Biochemist: The target is a leucine-rich repeat protein from a Planctomycetaceae bacterium, possibly a single domain, and the site is a face of strands and flanking loops. The binder is an antibody Fv.

Target: MTAVLLKGSRVGDETVATLHETPNIEALDLSDTLVTDESLQIIGGMAQLRILFLDRSNVSGVDLSDLGKLTRLQYLGVTVLGLTEDARAELQRQLPEVSISDD

Starting binder: VH: EVQLVQSGGGLVQPGRSLRLSCTASGFTYNKYRMSWVRQAPGKGLEWVGFISKKGDVITTEYAASVKGRFTISRDDSKSIAYLQMNSLKTEDTAVYYCTRLESGVLYWGQGTLVTVSS VL: DVVMTQSPLSLPVTPGEPASISCRSSQSSVKSKNNIHYDWYLQKPGQSPQLLIYLAFIRFSGVPDRFSGSGSGTDFTLKISRVEAEDVGVYYCMQRLQDGRLTFGPGTKVDIK

Predicted complex (target, then binder):
Amino acid sequence: MTAVLLKGSRVGDETVATLHETPNIEALDLSDTLVTDESLQIIGGMAQLRILFLDRSNVSGVDLSDLGKLTRLQYLGVTVLGLTEDARAELQRQLPEVSISDD
Amino acid sequence: EVQLVQSGGGLVQPGRSLRLSCTASGFTYNKYRMSWVRQAPGKGLEWVGFISKKGDVITTEYAASVKGRFTISRDDSKSIAYLQMNSLKTEDTAVYYCTRLESGVLYWGQGTLVTVSS
Amino acid sequence: DVVMTQSPLSLPVTPGEPASISCRSSQSSVKSKNNIHYDWYLQKPGQSPQLLIYLAFIRFSGVPDRFSGSGSGTDFTLKISRVEAEDVGVYYCMQRLQDGRLTFGPGTKVDIK
Repeated sequence: MTAVLLKGSRVGDETVATLHETPNIEALDLSDTLVTDESLQIIGGMAQLRILFLDRSNVSGVDLSDLGKLTRLQYLGVTVLGLTEDARAELQRQLPEVSISDD
Repeated sequence: EVQLVQSGGGLVQPGRSLRLSCTASGFTYNKYRMSWVRQAPGKGLEWVGFISKKGDVITTEYAASVKGRFTISRDDSKSIAYLQMNSLKTEDTAVYYCTRLESGVLYWGQGTLVTVSS
Repeated sequence: DVVMTQSPLSLPVTPGEPASISCRSSQSSVKSKNNIHYDWYLQKPGQSPQLLIYLAFIRFSGVPDRFSGSGSGTDFTLKISRVEAEDVGVYYCMQRLQDGRLTFGPGTKVDIK
């Protein structure tokens, strides 16, 4: 498994932008980082991604539709993102097989 | 960084009570599940119970072997979870661990030995 | 009640050789083929359990890359590509259930031949 584990680092969207040069990433941990919604399109293009953590990042709960492209995703961490129930339900509909950690 | 520091434990006679404490530090979110796991000497790991809080709703669950005798509680102002063990039996002799989940990782306290013996 | 099994229960090894430990959950109500809430722990003699692999696949910080996890559904495997003497101990798999309960396998004792 190819993993990029950046939990708790002060990285932001500029670091995520460099990750599309590594297209075989299967696990990405961006918990407790400065990453925002600007990175969601790049993350949605990581077709091999199986595990994604966004817990306590600067990603908002407003529009996570780019993550619907992640057909191999098995786990999504979204603790303290402020997801509305509607946003969570829509994401779950797009990703019916994904284990979405709570809020 | 997350730390779980345990206190309590010791030697007690069957039928008596003991309270274990688990102090959490470095956590960043109040909606967490705290679990107790025990290991009898020479035996495997056994889940004891958990406490979780979502909003104002507190949920506890217990293993059948301890239900009715053990109570898990929490004091969020002190970041402490408790395991109250009543009507102790010799088969409750074990090292007791508190655990907490954060971002997919289950963190463990250092363990506290409880010996129940005549 | 969910029952976790491990195979083998005892595994004598020669240093430098590969090792493999299997874990199976009896939970027939698993809703997703991709349920990966499984951990692997090593308990070295006289020590507390230490995390090796979480979410079935991710090596915990500081764990050597000779350890890897694989599997799907209710069947998961821990592999050690080349066993070292420091790897002696009891290996436990654990499942986190959807309701928050933790269920442990019986352990696999790994010893040097």

Structural biologist: Every structure and binding outcome here is computed, with nothing measured. Numbering is sequential along each chain. HC and LC mark the binder's heavy and light chains, and unmarked residues are the target's.

Biochemist: HC Ser103 lies against Phe53 and hydrogen-bonds to Arg56, while LC Asn34 touches Gln74. With HC Ser103Arg and LC Asn34Thr, would binding suffer?

Structural biologist: Yes, predicted binding suffers badly. LC Thr34 contacts Glu97. The arginine forms a salt bridge with Asp29 but sits near Lys7 and Arg56, so repulsion may contribute.

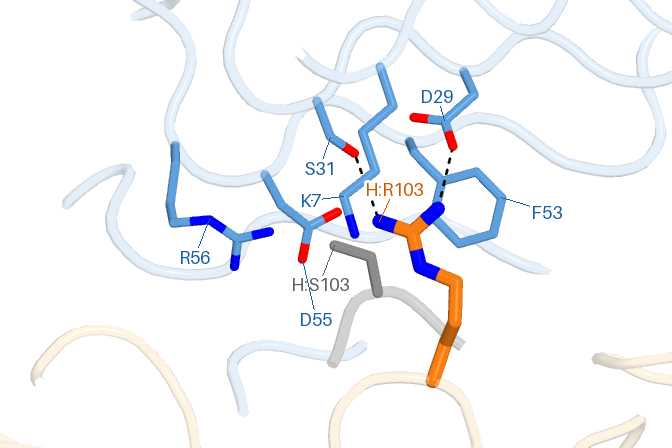
HC Ser103Arg near Lys7, Asp29, Phe53 and Arg56, with the old side chain gray, the new one orange and target residues blue. Only one of the repeated predictions is pictured each time, with dashes for its possible hydrogen bonds; some don't hold up in repeat predictions, and the text doesn't count them.

Biochemist: HC Lys54 grazes target Asp102, and LC His37 touches Tyr75 and hydrogen-bonds to Ser99. Is binding better or worse after HC Lys54His and LC His37Tyr?

Structural biologist: Worse, by prediction. HC His54 has no lasting contact, and LC Tyr37 touches both partners without the hydrogen bond. Its bulk may fit poorly, though either mutation could be responsible.

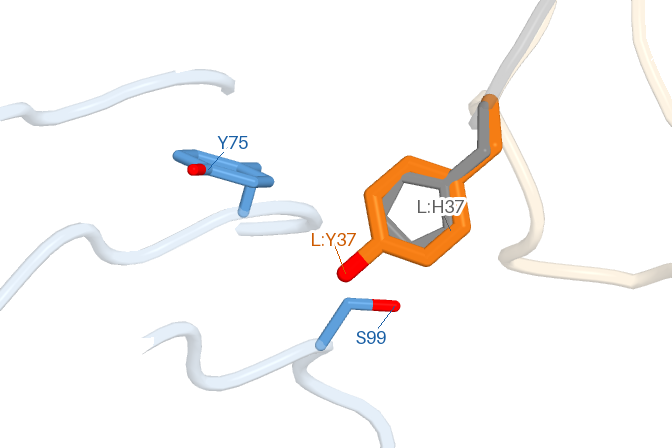
LC His37Tyr beside Tyr75 and Ser99.

Biochemist: HC Gly104 skims Phe53 and Tyr75, and LC Phe57 rests against Met1 and Arg50. How would you classify HC Gly104Thr with LC Phe57Arg?

Structural biologist: Strongly affinity-reducing in the model. The threonine finds no stable partner. The arginine touches Met1 and Ile51 but brings positive charge near Arg50, plausibly part of the cost.

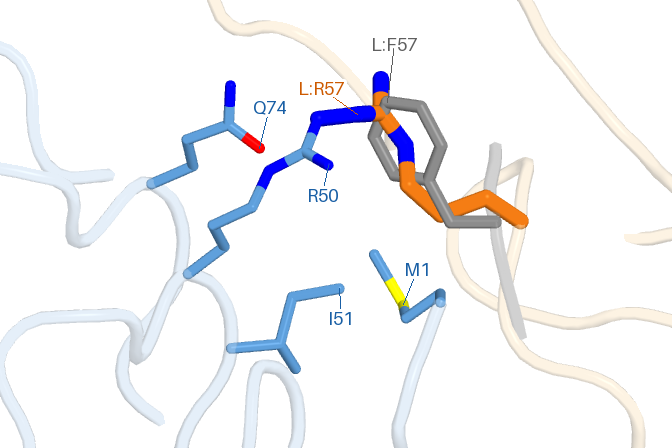
LC Phe57Arg with Met1, Arg50 and Ile51.

Biochemist: Returning to the serine by Arg56 and the phenylalanine by Arg50, does HC Ser103Lys with LC Phe57Tyr help or hurt?

Structural biologist: It hurts predicted binding, although LC Tyr57 adds a hydrogen bond to Arg50. The lysine sits near Lys7 and Arg56, and HC Glu102 loses its salt bridge to Lys7, again suggesting unwelcome positive charge.

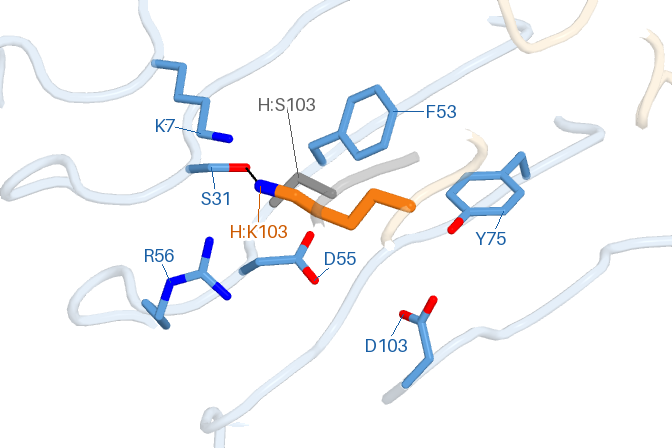
HC Ser103Lys near Lys7, Ser31, Phe53 and Arg56.

Biochemist: Take HC Gly104Asp alone, at the glycine skimming Phe53 and Tyr75. Does it beat the current lead?

Structural biologist: No, it is a poorer predicted binder. The aspartate presses against Tyr75. Perhaps this aromatic patch disfavors charge, or the loop needs glycine's flexibility.

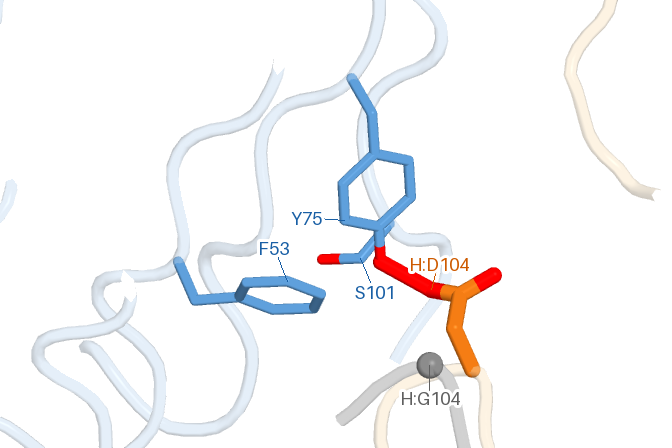
HC Gly104Asp beside Phe53 and Tyr75.

Biochemist: HC Asp56 has no consistent target contact. Would binding suffer with HC Asp56Asn?

Structural biologist: No, predicted binding improves, and this becomes the current lead. The asparagine makes no contact either, but HC Arg33 gains a salt bridge to Asp103, while HC Thr28 loses its hydrogen bond to Arg56. Removing negative charge may ease the approach to the target's acidic tail.

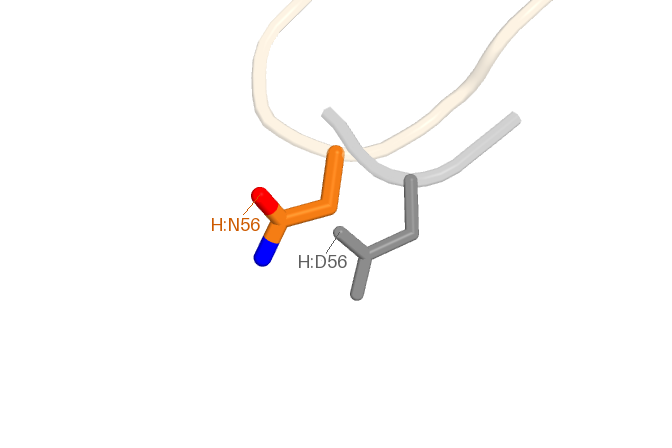
HC Asp56Asn, with no target residue close enough to draw.

Biochemist: HC Glu102 forms a salt bridge with Arg56 but lies near Asp32. Better or worse after HC Glu102Asp?

Structural biologist: Neither, predicted binding is similar. The shorter acid bridges both Lys7 and Arg56 but remains near Asp32. The lead stays.

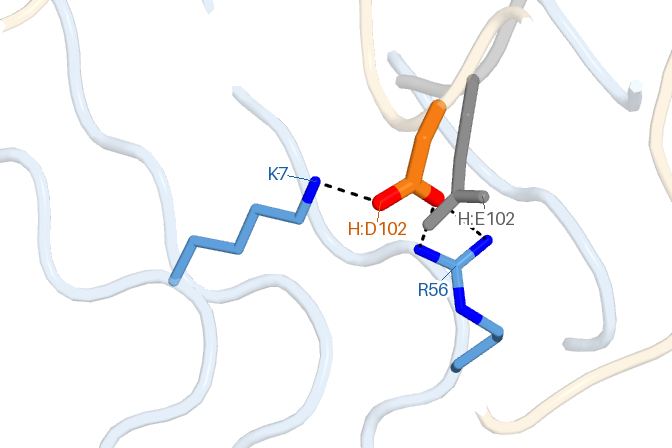
HC Glu102Asp with Lys7 and Arg56.

Biochemist: HC Ser103 still contacts Phe53 and Arg56, and LC Arg59 brushes Leu5. How do you classify HC Ser103Ile with LC Arg59Tyr?

Structural biologist: Affinity-reducing, as modelled. The tyrosine remains peripheral. The isoleucine meets Phe53 and Tyr75 without the hydrogen bond, and the binder shifts. With arginine and lysine also in losing pairs, this position may need something small and polar.

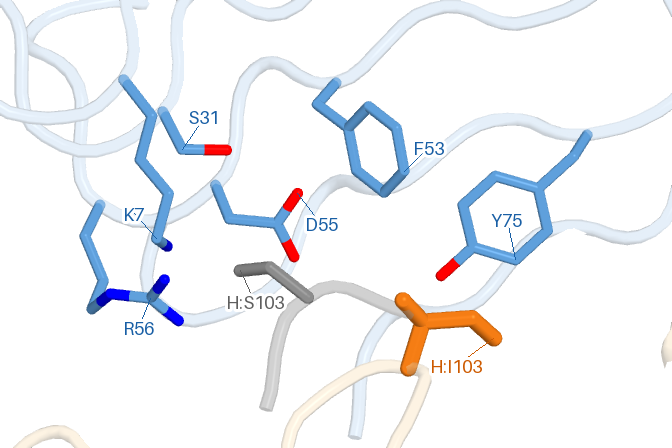
HC Ser103Ile near Phe53, Arg56 and Tyr75.

Biochemist: LC His37 contacts Tyr75 and Ser99, and LC Ile58 covers Leu5, Ala27 and Ile51. Does LC His37Gln with LC Ile58Leu help or hurt?

Structural biologist: It helps predicted binding, and both carry forward. The glutamine keeps Tyr75 without the Ser99 bond, and the leucine meets Met1 and Ile51. LC Asn34 gains a hydrogen bond to Glu97, and LC Ile36 reaches Tyr75. The light chain may seat better, but neither mutation is isolated.

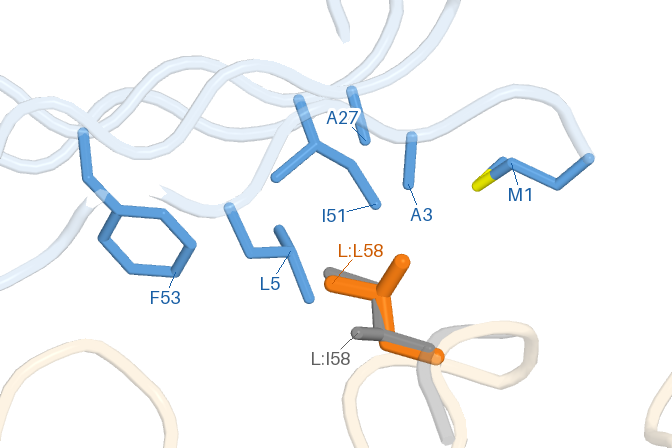
LC Ile58Leu among Met1, Leu5, Ala27 and Ile51.

Biochemist: HC Glu102 now bridges Lys7 and Arg56, and LC Lys33 grazes Glu97. Does HC Glu102Gln with LC Lys33Asn outperform the current lead?

Structural biologist: No, they are predicted to be on par. LC Asn33 stays marginal, and the glutamine touches Arg56 without salt bridges. Relief from repulsion by Asp32 may offset that loss.

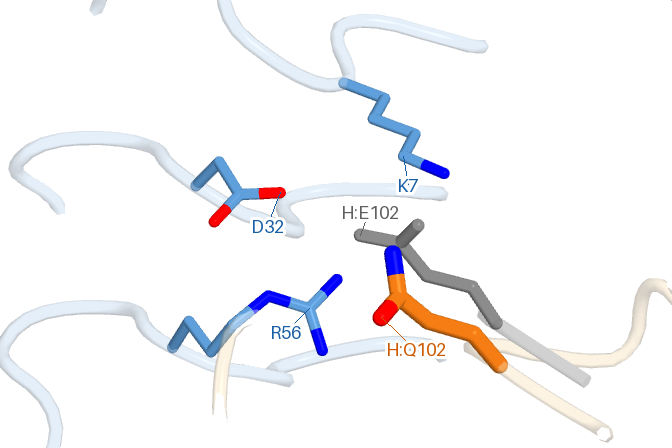
HC Glu102Gln with Lys7, Asp32 and Arg56.

Biochemist: In this lead, would binding suffer if that bridging glutamate alone changed, with HC Glu102Asp?

Structural biologist: No, it is expected to hold steady. Both salt bridges persist, so either length seems to serve. The lead is unchanged.

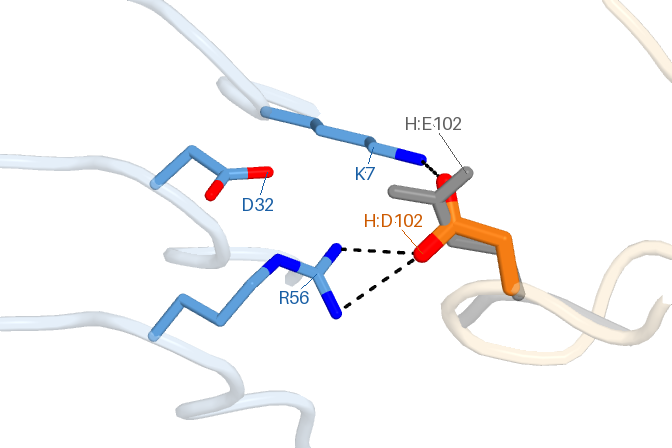
HC Glu102Asp near Lys7, Asp32 and Arg56.

Biochemist: HC Gly55 makes no regular target contact. Better or worse after HC Gly55Leu?

Structural biologist: Neither, by prediction. HC Ser52 gains a hydrogen bond to Asp103, but the leucine only brushes Glu85, probably burying too little to matter.

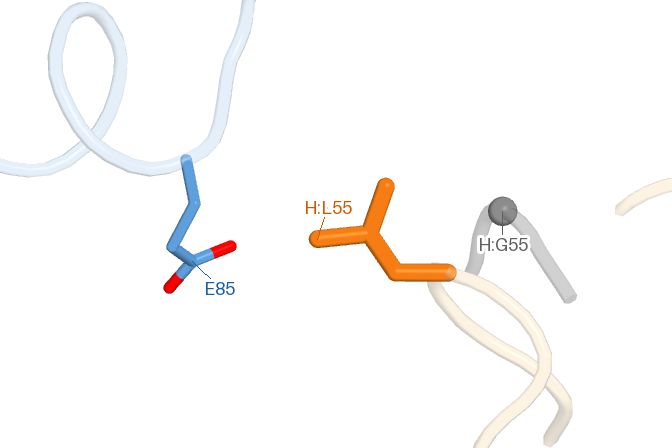
HC Gly55Leu near Glu85.

Biochemist: HC Tyr29 leans on Arg56, and LC Phe57 on Met1 and Arg50. How do HC Tyr29Phe and LC Phe57Ile classify together?

Structural biologist: Affinity-reducing in the prediction. HC Phe29 leaves Arg56 and just grazes Val80, while the isoleucine trades Met1 for Ile51. Each mutation removes a ring's contact with an arginine, which may matter.

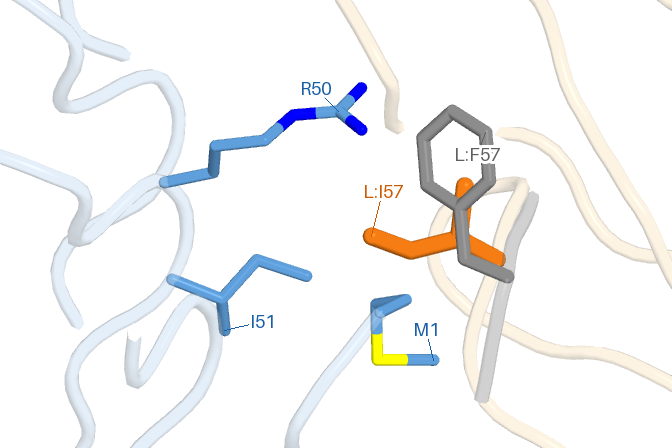
LC Phe57Ile with Met1, Arg50 and Ile51.

Biochemist: HC Lys31 has no lasting contact, and HC Glu102 bridges Lys7 and Arg56. Does HC Lys31Asp with HC Glu102Asp help or hurt?

Structural biologist: It helps in the model, giving a new lead. HC Asp31 touches Val80, HC Asp102 keeps both bridges, and HC Ser52 bonds to Asp103. Since HC Glu102Asp alone is neutral, the gain probably depends on HC Lys31Asp, perhaps through less positive charge around Arg56.

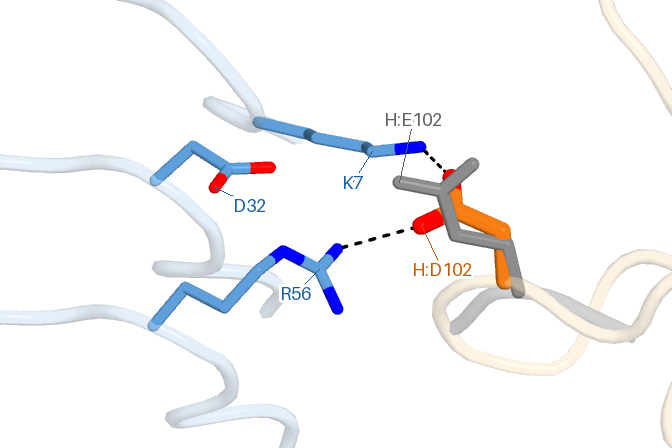
HC Glu102Asp beside Lys7, Asp32 and Arg56.

Biochemist: HC Gly104 still skims Phe53 and Tyr75, and LC Lys33 now forms a salt bridge with Glu97. Does HC Gly104His with LC Lys33His beat the current lead?

Structural biologist: No, its predicted binding is poorer. HC His104 hydrogen-bonds to Asp55 and Tyr75, but LC His33 loses the bridge, and heavy-chain contacts with Val80 and target Asp102 and Asp103 slip away. The added bulk may displace neighboring loops.

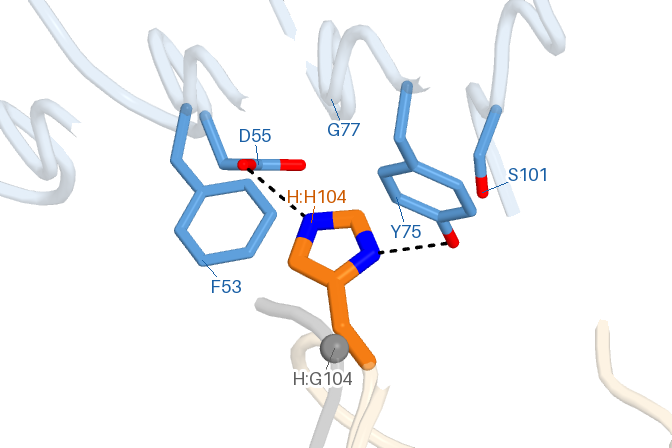
HC Gly104His among Phe53, Asp55 and Tyr75.

Biochemist: HC Lys53 only brushes Asp103, as LC Asn35 does Ser99. Would binding suffer with HC Lys53Ala and LC Asn35Ser?

Structural biologist: No, predicted binding holds steady. Both replacements stay marginal, suggesting tolerant positions, although LC Lys33 and LC Asn34 lose their polar links to Glu97.

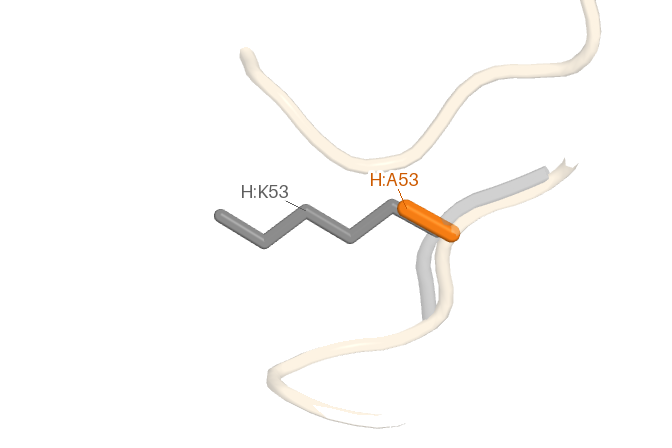
HC Lys53Ala, with no target residue near enough to draw.

Biochemist: Which design comes out best?

Structural biologist: The one carrying HC Lys31Asp, HC Asp56Asn, HC Glu102Asp, LC His37Gln and LC Ile58Leu. Its predicted binding is far better than the start's, with a confidently modelled interface.

Final binder: VH: EVQLVQSGGGLVQPGRSLRLSCTASGFTYNDYRMSWVRQAPGKGLEWVGFISKKGNVITTEYAASVKGRFTISRDDSKSIAYLQMNSLKTEDTAVYYCTRLDSGVLYWGQGTLVTVSS VL: DVVMTQSPLSLPVTPGEPASISCRSSQSSVKSKNNIQYDWYLQKPGQSPQLLIYLAFLRFSGVPDRFSGSGSGTDFTLKISRVEAEDVGVYYCMQRLQDGRLTFGPGTKVDIK

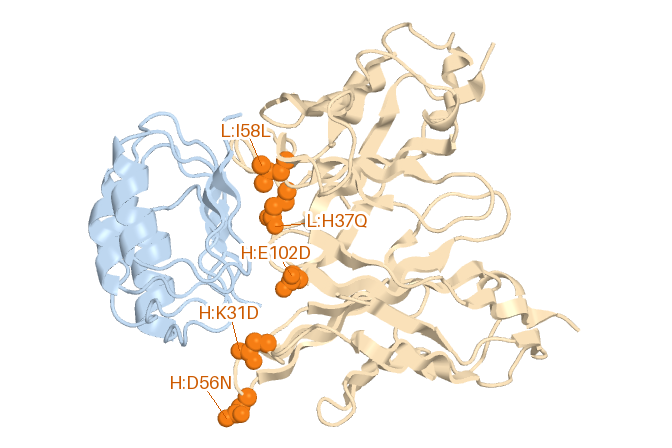
The final complex, with the target pale blue, the binder pale orange and the mutated side chains as orange spheres.

Biochemist: What does this target want from a binder?

Structural biologist: The predictions favor hydrophobic side chains at LC Ile36, LC Leu55, LC Phe57 and LC Leu58, covering Met1, Ile51, Phe53 and Tyr75, with polar LC Gln37 beside Tyr75 and Ser99. Around Lys7, Arg56 and Val80, they favor aromatic HC Tyr29, acidic HC Asp31 and small, polar HC Ser103, while HC position 102 accepts either acid and apparently glutamine. Basic HC Arg33 and HC Lys54 meet the acidic tail, with neutral asparagine preferred over aspartate at HC position 56.

They argue against replacing HC Gly104 and, less certainly because those mutations come in pairs, against bulk at HC position 103, replacing LC Phe57, or positive charge facing Lys7, Arg50 or Arg56.